Engineer: The target is the DUF982 domain-containing protein from Cereibacter changlensis.

Target sequence: MAESSVGGSMVWSRLDWHTPVFLNLPGAADPEPILAVDEASEFLANRWPAEKTAVYWEAANLCRRCIHGQVGPLEARDALVAAAEEAGIHMAA

Starting minibinder: SAEERQLAADKRLLRELRADVAEAKDRLRTHKATVARLRKMKSKRAKRKAKRLARKFKTNKKMVIKNIRRVLRRVKDPKIRKEIRKLLRQVKAV

Analyst: All structures and outcomes here come from comparing computed predictions, and none is measured.

Engineer: Is it true that the candidate with D20Q, R27K and R70Q is predicted to bind more poorly than the starting design?

Analyst: No, predicted binding is comparable, so the start remains the baseline. On binder helix 1, Q20 loses aspartate's hydrogen bond to target S5 but still touches target V6 and bonds to its backbone. K27 lies against target W12 and H18 as arginine does, suggesting that either long, positive side chain serves. Position 70, on helix 2, has no steady contact in either form.

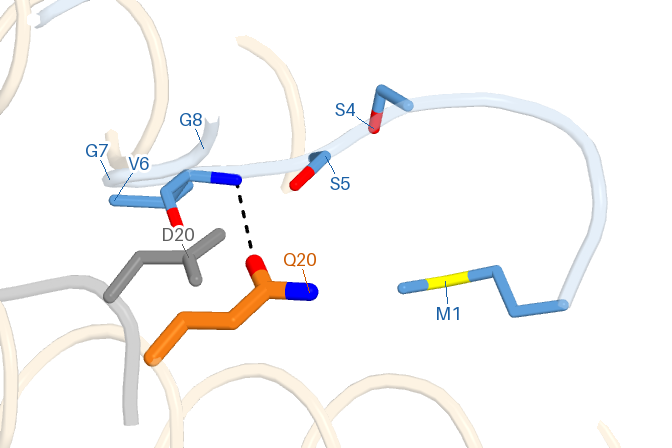
D20Q near target S5 and V6, with the old side chain in gray, the new one in orange and target residues in blue. Only one of the repeated predictions is pictured each time, with dashes for its possible hydrogen bonds; the text follows the consensus of the predictions, so the two can differ.

Engineer: So if I introduce H31M and M63Q, does predicted binding go down?

Analyst: No, it is predicted to go up, and this becomes the baseline. On helix 1, H31 only grazes target W12, whereas methionine settles against it, plausibly because a flexible, nonpolar chain suits the aromatic ring. On helix 2, Q63 makes fuller contact with target V11 than M63 does. Either mutation could be responsible.

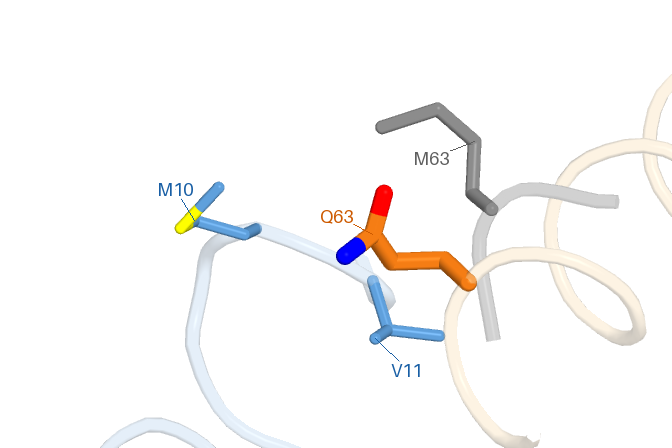
M63Q with target M10 and V11.

Engineer: Does M41S make the binder stick better in the predictions?

Analyst: Yes, it improves predicted binding and is carried forward. In the binder's loop, M41 rests on target F22, D30 and P31, while serine merely brushes D30. Binder K42 loses its backbone hydrogen bond to that aspartate, and binder K49 leaves target L35. However, binder T30, T34 and V64 gain contacts with target P20, P33 and V6, respectively. The smaller residue may let the helices settle differently.

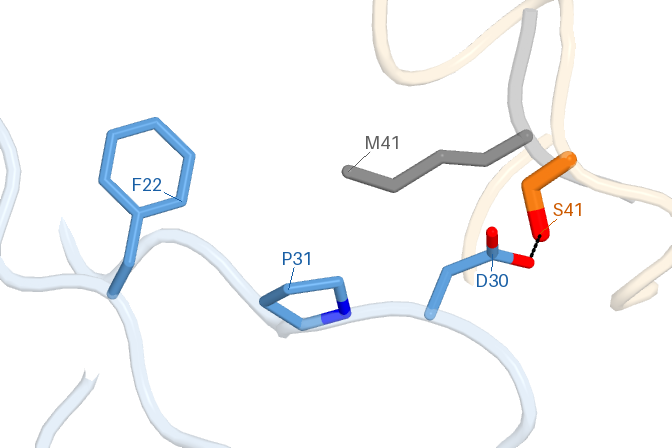
M41S with target F22, D30 and P31.

Engineer: Assuming a candidate with D20E, S41M and Q63L were built, would it beat the baseline?

Analyst: Probably not; it is predicted to fall short. E20 trades a hydrogen bond to the backbone of target G7 for bonds to S5 and V6. M41 regains target D30 and P31, and L63 keeps glutamine's contact with target V11. Elsewhere, binder V71 replaces V64 against target V6, and binder A24 and V64 lose target W12. Poorer coverage of that tryptophan may matter, but no single mutation can be blamed.

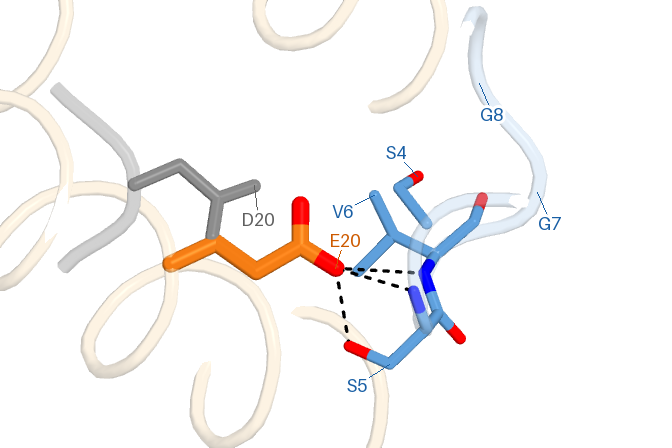
D20E with target S5, V6 and G7.

Engineer: Tell me if S41M with N60E compromises predicted binding.

Analyst: Yes, predicted binding is badly compromised. M41 recovers target F22, D30 and P31, but on helix 2, E60 touches only target V11, where asparagine also reaches W12. The binder shifts: its loop gains backbone hydrogen bonds to target D30, its A24 and L28 leave target W12, and its R27 loses a bond to the backbone of target D16. The gains at the loop apparently cannot offset the losses around the tryptophan.

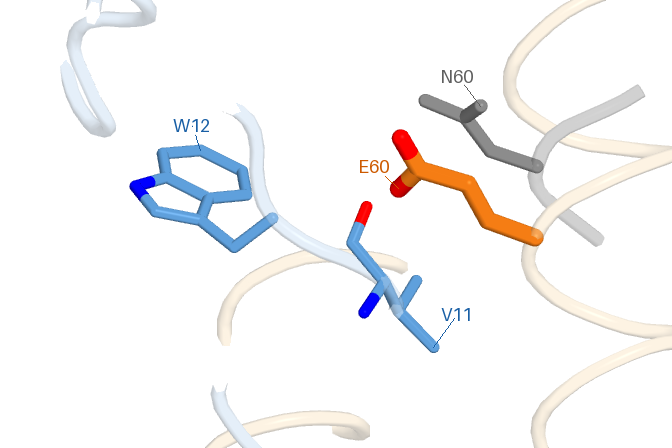
N60E with target V11 and W12.

Engineer: Give a verdict on Q63V with R70F: tighter, looser or the same in the predictions?

Analyst: Much looser, as modelled. V63 still meets target V11. In this baseline, though, R70 hydrogen-bonds to target S9, which a phenylalanine side chain cannot do, and F70 only skims target G7. Binder R27 also loses its bond to target D16, and binder V64 leaves target V6. The missing polar contacts may contribute, although neither mutation is isolated.

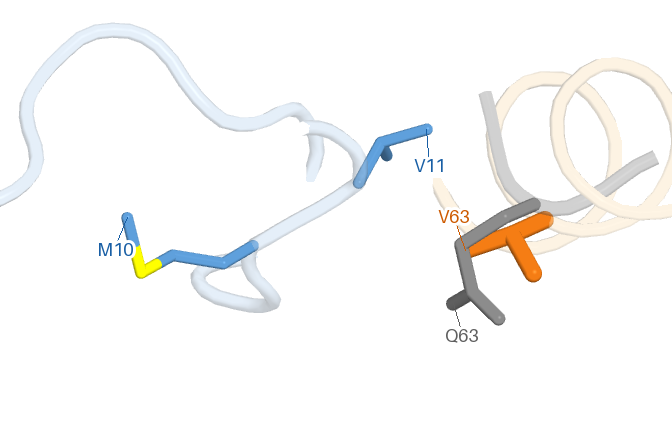
Q63V with target M10 and V11.

Engineer: Is it true that D20F, N60E and N67E together weaken predicted binding?

Analyst: Yes, the predicted drop is large. F20 gives up aspartate's hydrogen bond and spreads over target V6, G7, V11 and W12. E60 loses target V11 and sits near target D16, where the negative charges probably repel. On helix 2, E67 bonds to the backbone of target G7 instead of V6 and S9. Binder R27 gains a salt bridge to target D16, but binder L28 and M31 both lose target W12.

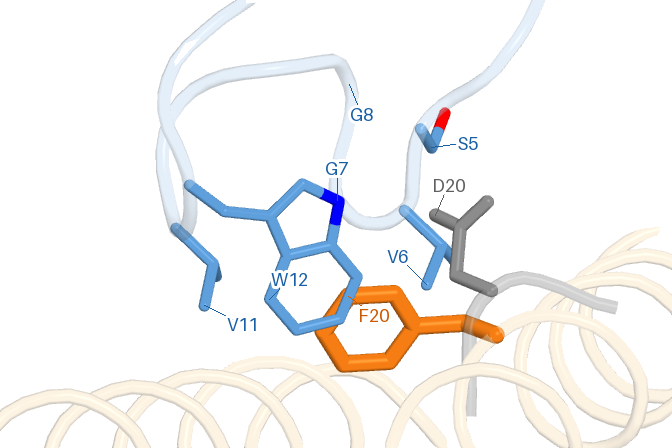
D20F with target V6, G7, V11 and W12.

Engineer: If I introduce D20F, S41M and A54L, does predicted binding go down?

Analyst: No, predicted binding rises, and all three enter the baseline, restoring the original methionine. F20 exchanges the hydrogen bond to target G7 for broader contact across V6, G8 and V11, a largely nonpolar patch that should suit a ring. M41 again covers target F22, D30 and P31, while L54, on helix 2, has no steady target contact, like the alanine it replaces.

The binder also shifts. Its R37 bonds to the backbone of target A93 and its K42 backbone to target D30, while its K49 gains target L35 but loses a salt bridge to target E32. The credit belongs to the combination.

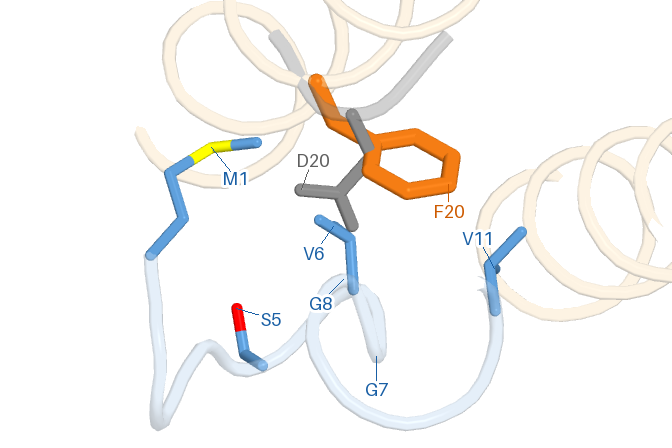
D20F with target V6, G8 and V11.

Engineer: Do Q63L and I84V make the modelled binder stick better?

Analyst: No, predicted binding stays roughly where it is, and neither is kept. Leucine lies against target V11 as glutamine does, and position 84, on helix 3, makes no lasting target contact with either side chain.

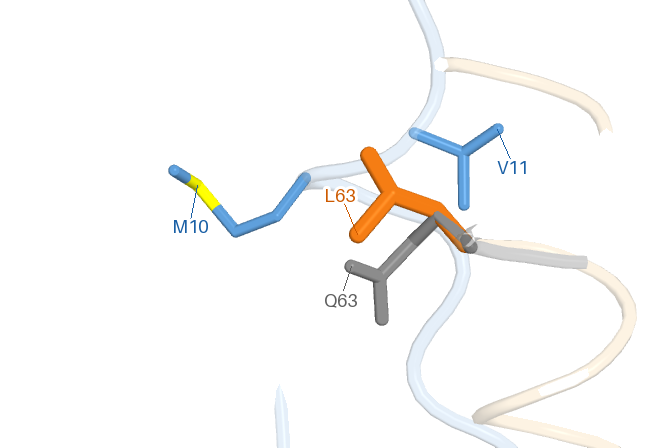
Q63L with target M10 and V11.

Engineer: If the M31V candidate were built, would it beat the baseline?

Analyst: Probably not; it is predicted to fall far short. M31 only grazes target W12 in this baseline and valine makes fuller contact, so that contact does not explain the result. Elsewhere, binder V64 loses target V11, binder N67 loses its bond to the backbone of target G7, and binder F20 moves from target G8 to G7. Valine branches close to the backbone and may sit less comfortably in the helix.

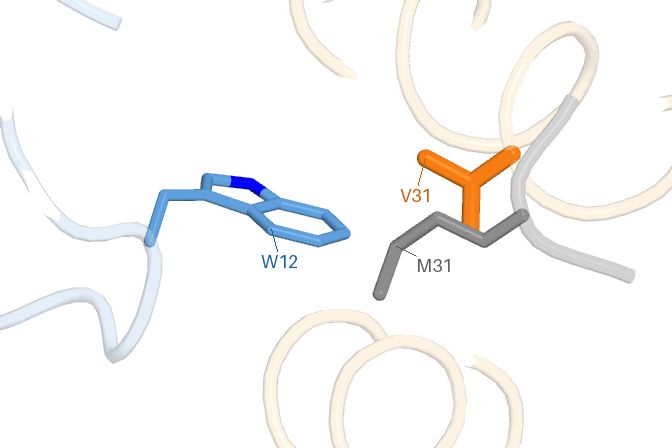
M31V with target W12.

Engineer: Tell me if R45H with R74Y compromises predicted binding.

Analyst: Yes, severely, according to the prediction. On helix 2, R45 forms a salt bridge with target E32 and lies along target R47 despite their like charges. Histidine offers only a hydrogen bond to E32. Position 74 has no steady contact either way. Binder R37 and K49 also lose contacts with target A93 and E39, respectively. The lost charge pairing is a plausible cause, though R74Y cannot be excluded.

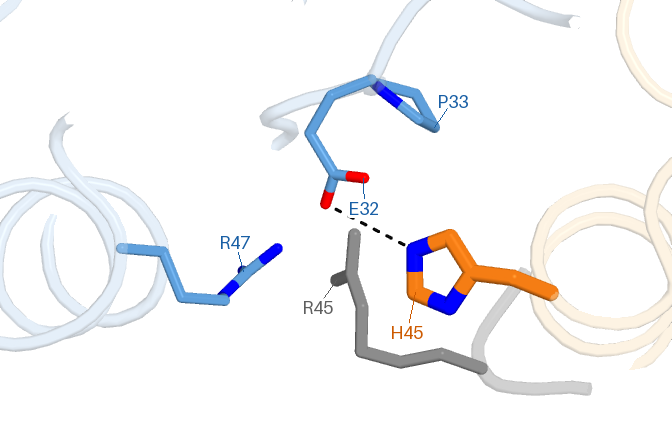
R45H with target E32, P33 and R47.

Engineer: Give a verdict on Q63L alone: is predicted binding tighter, looser or the same?

Analyst: Looser, as computed, so glutamine stays. Both side chains touch target V11, and binder K49 no longer rests against target E39, which leaves the cause unclear. Since Q63L comes out about even when paired with I84V, its cost may depend on the rest of the binder.

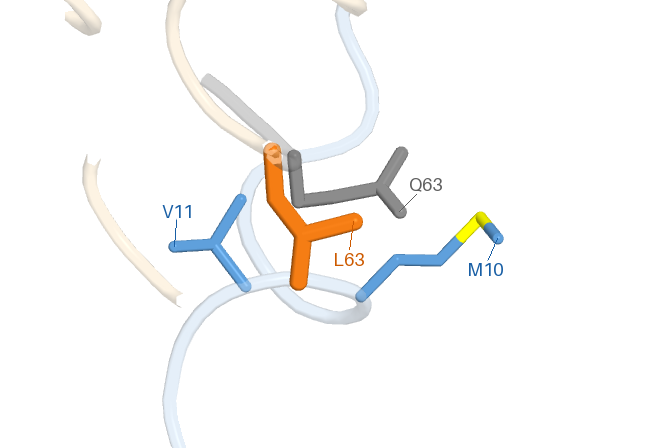
Q63L with target M10 and V11.

Engineer: Is it true that S43Y with R45W is expected to bind more poorly than the baseline?

Analyst: Yes, it is expected to bind far more poorly. In the loop, Y43 swaps serine's glancing contact with target D30 for equally light ones with A28 and A29. W45 rests on target E32 but cannot form arginine's salt bridge. Binder K49 picks up a bridge to E32, yet binder R37 and K42 lose their hydrogen bonds, and M41 leaves target F22. This again suggests that arginine suits position 45.

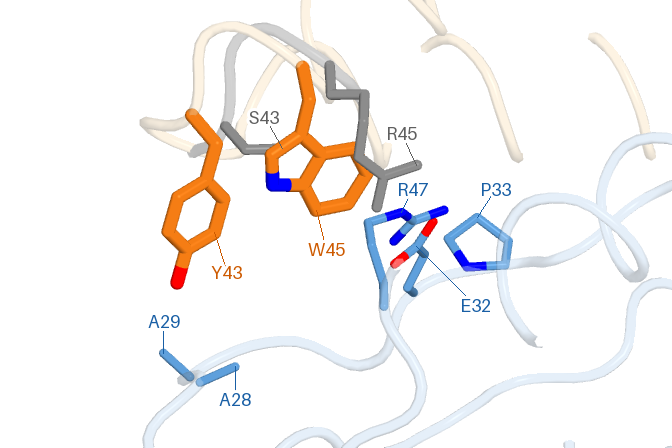
R45W and S43Y with target A28, A29, E32 and R47.

Engineer: So if I introduce T30F and M41W, does predicted binding go down?

Analyst: Yes, predicted binding drops sharply. On helix 1, T30 just brushes target H18 and P20, whereas phenylalanine lies against H18 and T19. W41 meets the same target residues as methionine. The backbone of binder S43 gains a bond to target D30, and binder K49 loses its packing with target E39. These contacts do not explain so large a drop, though the added bulk may fit poorly.

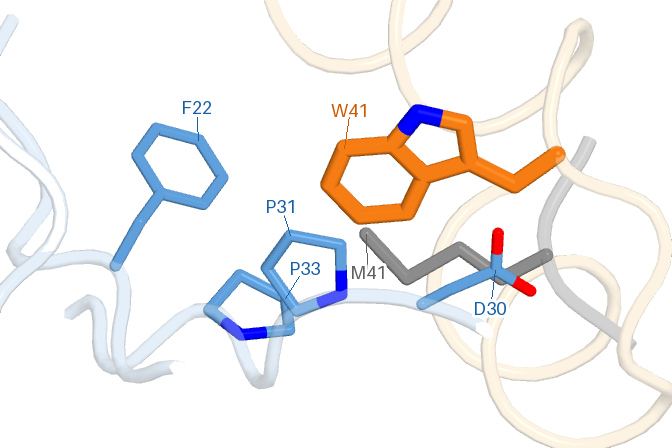
M41W with target F22, D30 and P31.

Engineer: Do E23I and R37V improve the predicted hold on the target?

Analyst: No, they make predicted binding much worse. Both are on helix 1, where position 23 has no steady target contact before or after. R37 lies against target F22 and hydrogen-bonds to the backbone of target A93; valine hardly reaches F22 and cannot make that bond. Binder N67 also loses its bond to target V6. Arginine's length and polar tip probably matter, but E23I may share the blame.

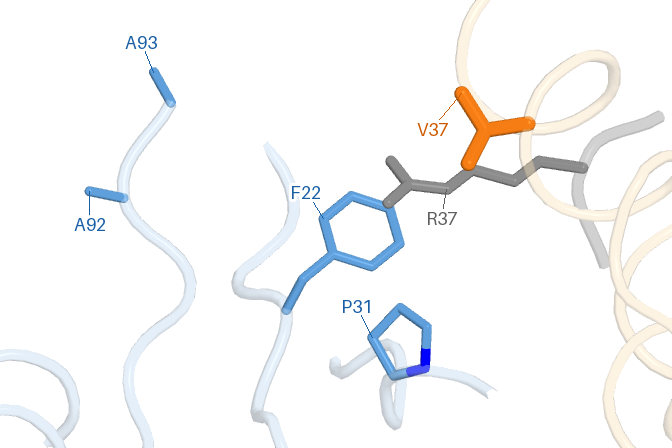
R37V with target F22 and A93.

Engineer: Assuming the F20W candidate were built, would it beat the baseline?

Analyst: Probably not; they are predicted to be about even, so phenylalanine stays. Tryptophan keeps target V6 and V11 and touches G7 instead of G8, while binder N67 loses its bond to the backbone of target V6. This patch seems to accept either ring.

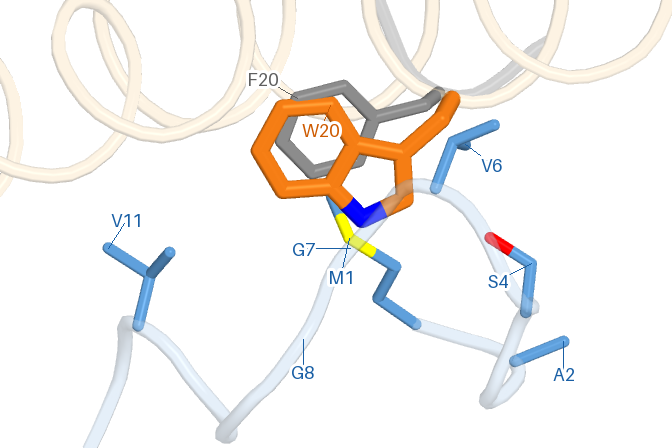
F20W with target V6, G7, G8 and V11.

Engineer: Which design is best overall?

Analyst: The one carrying D20F, H31M, A54L and M63Q. It is predicted to be far better than the start, with a confidently modelled interface.

Final sequence: SAEERQLAADKRLLRELRAFVAEAKDRLRTMKATVARLRKMKSKRAKRKAKRLLRKFKTNKKQVIKNIRRVLRRVKDPKIRKEIRKLLRQVKAV

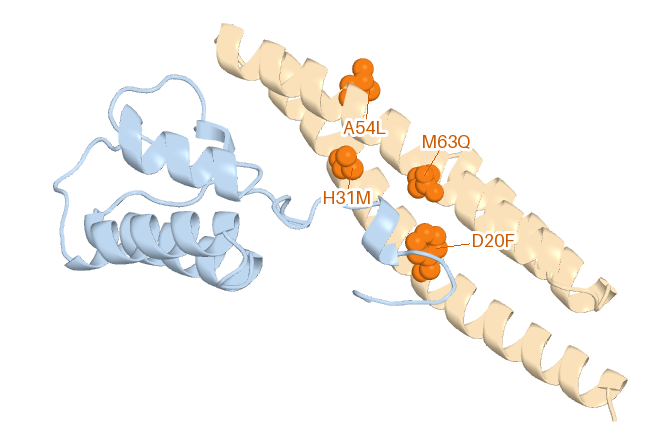
The final complex, with the target in pale blue, the binder in pale orange and side chains that differ from the start as orange spheres.

Engineer: What does this target want from a binder?

Analyst: The predictions favor covering target V6, V11 and W12. Binder L17, L28, V64, V71 and an aromatic residue at 20 supply nonpolar surface, R27, N60 and Q63 add contact, and N67 bonds to the nearby target backbone. Methionine is favored at binder position 31.

Further along, they favor long, positive side chains: binder R37 at target F22 and A93, and binder R45, K49 and K56 paired with target E32, E39 and D16, respectively. Binder L38 and L53 cover target P33 and L35. Binder position 41 ends as methionine, although serine does better in the only direct comparison, on an earlier baseline.

The predictions argue against M31V and against Q63L on its own. With less certainty, because these mutations come in combinations, they also disfavor glutamate at 60 near target D16, bulky rings at 30, 41 and 43, and replacing R37 or R45.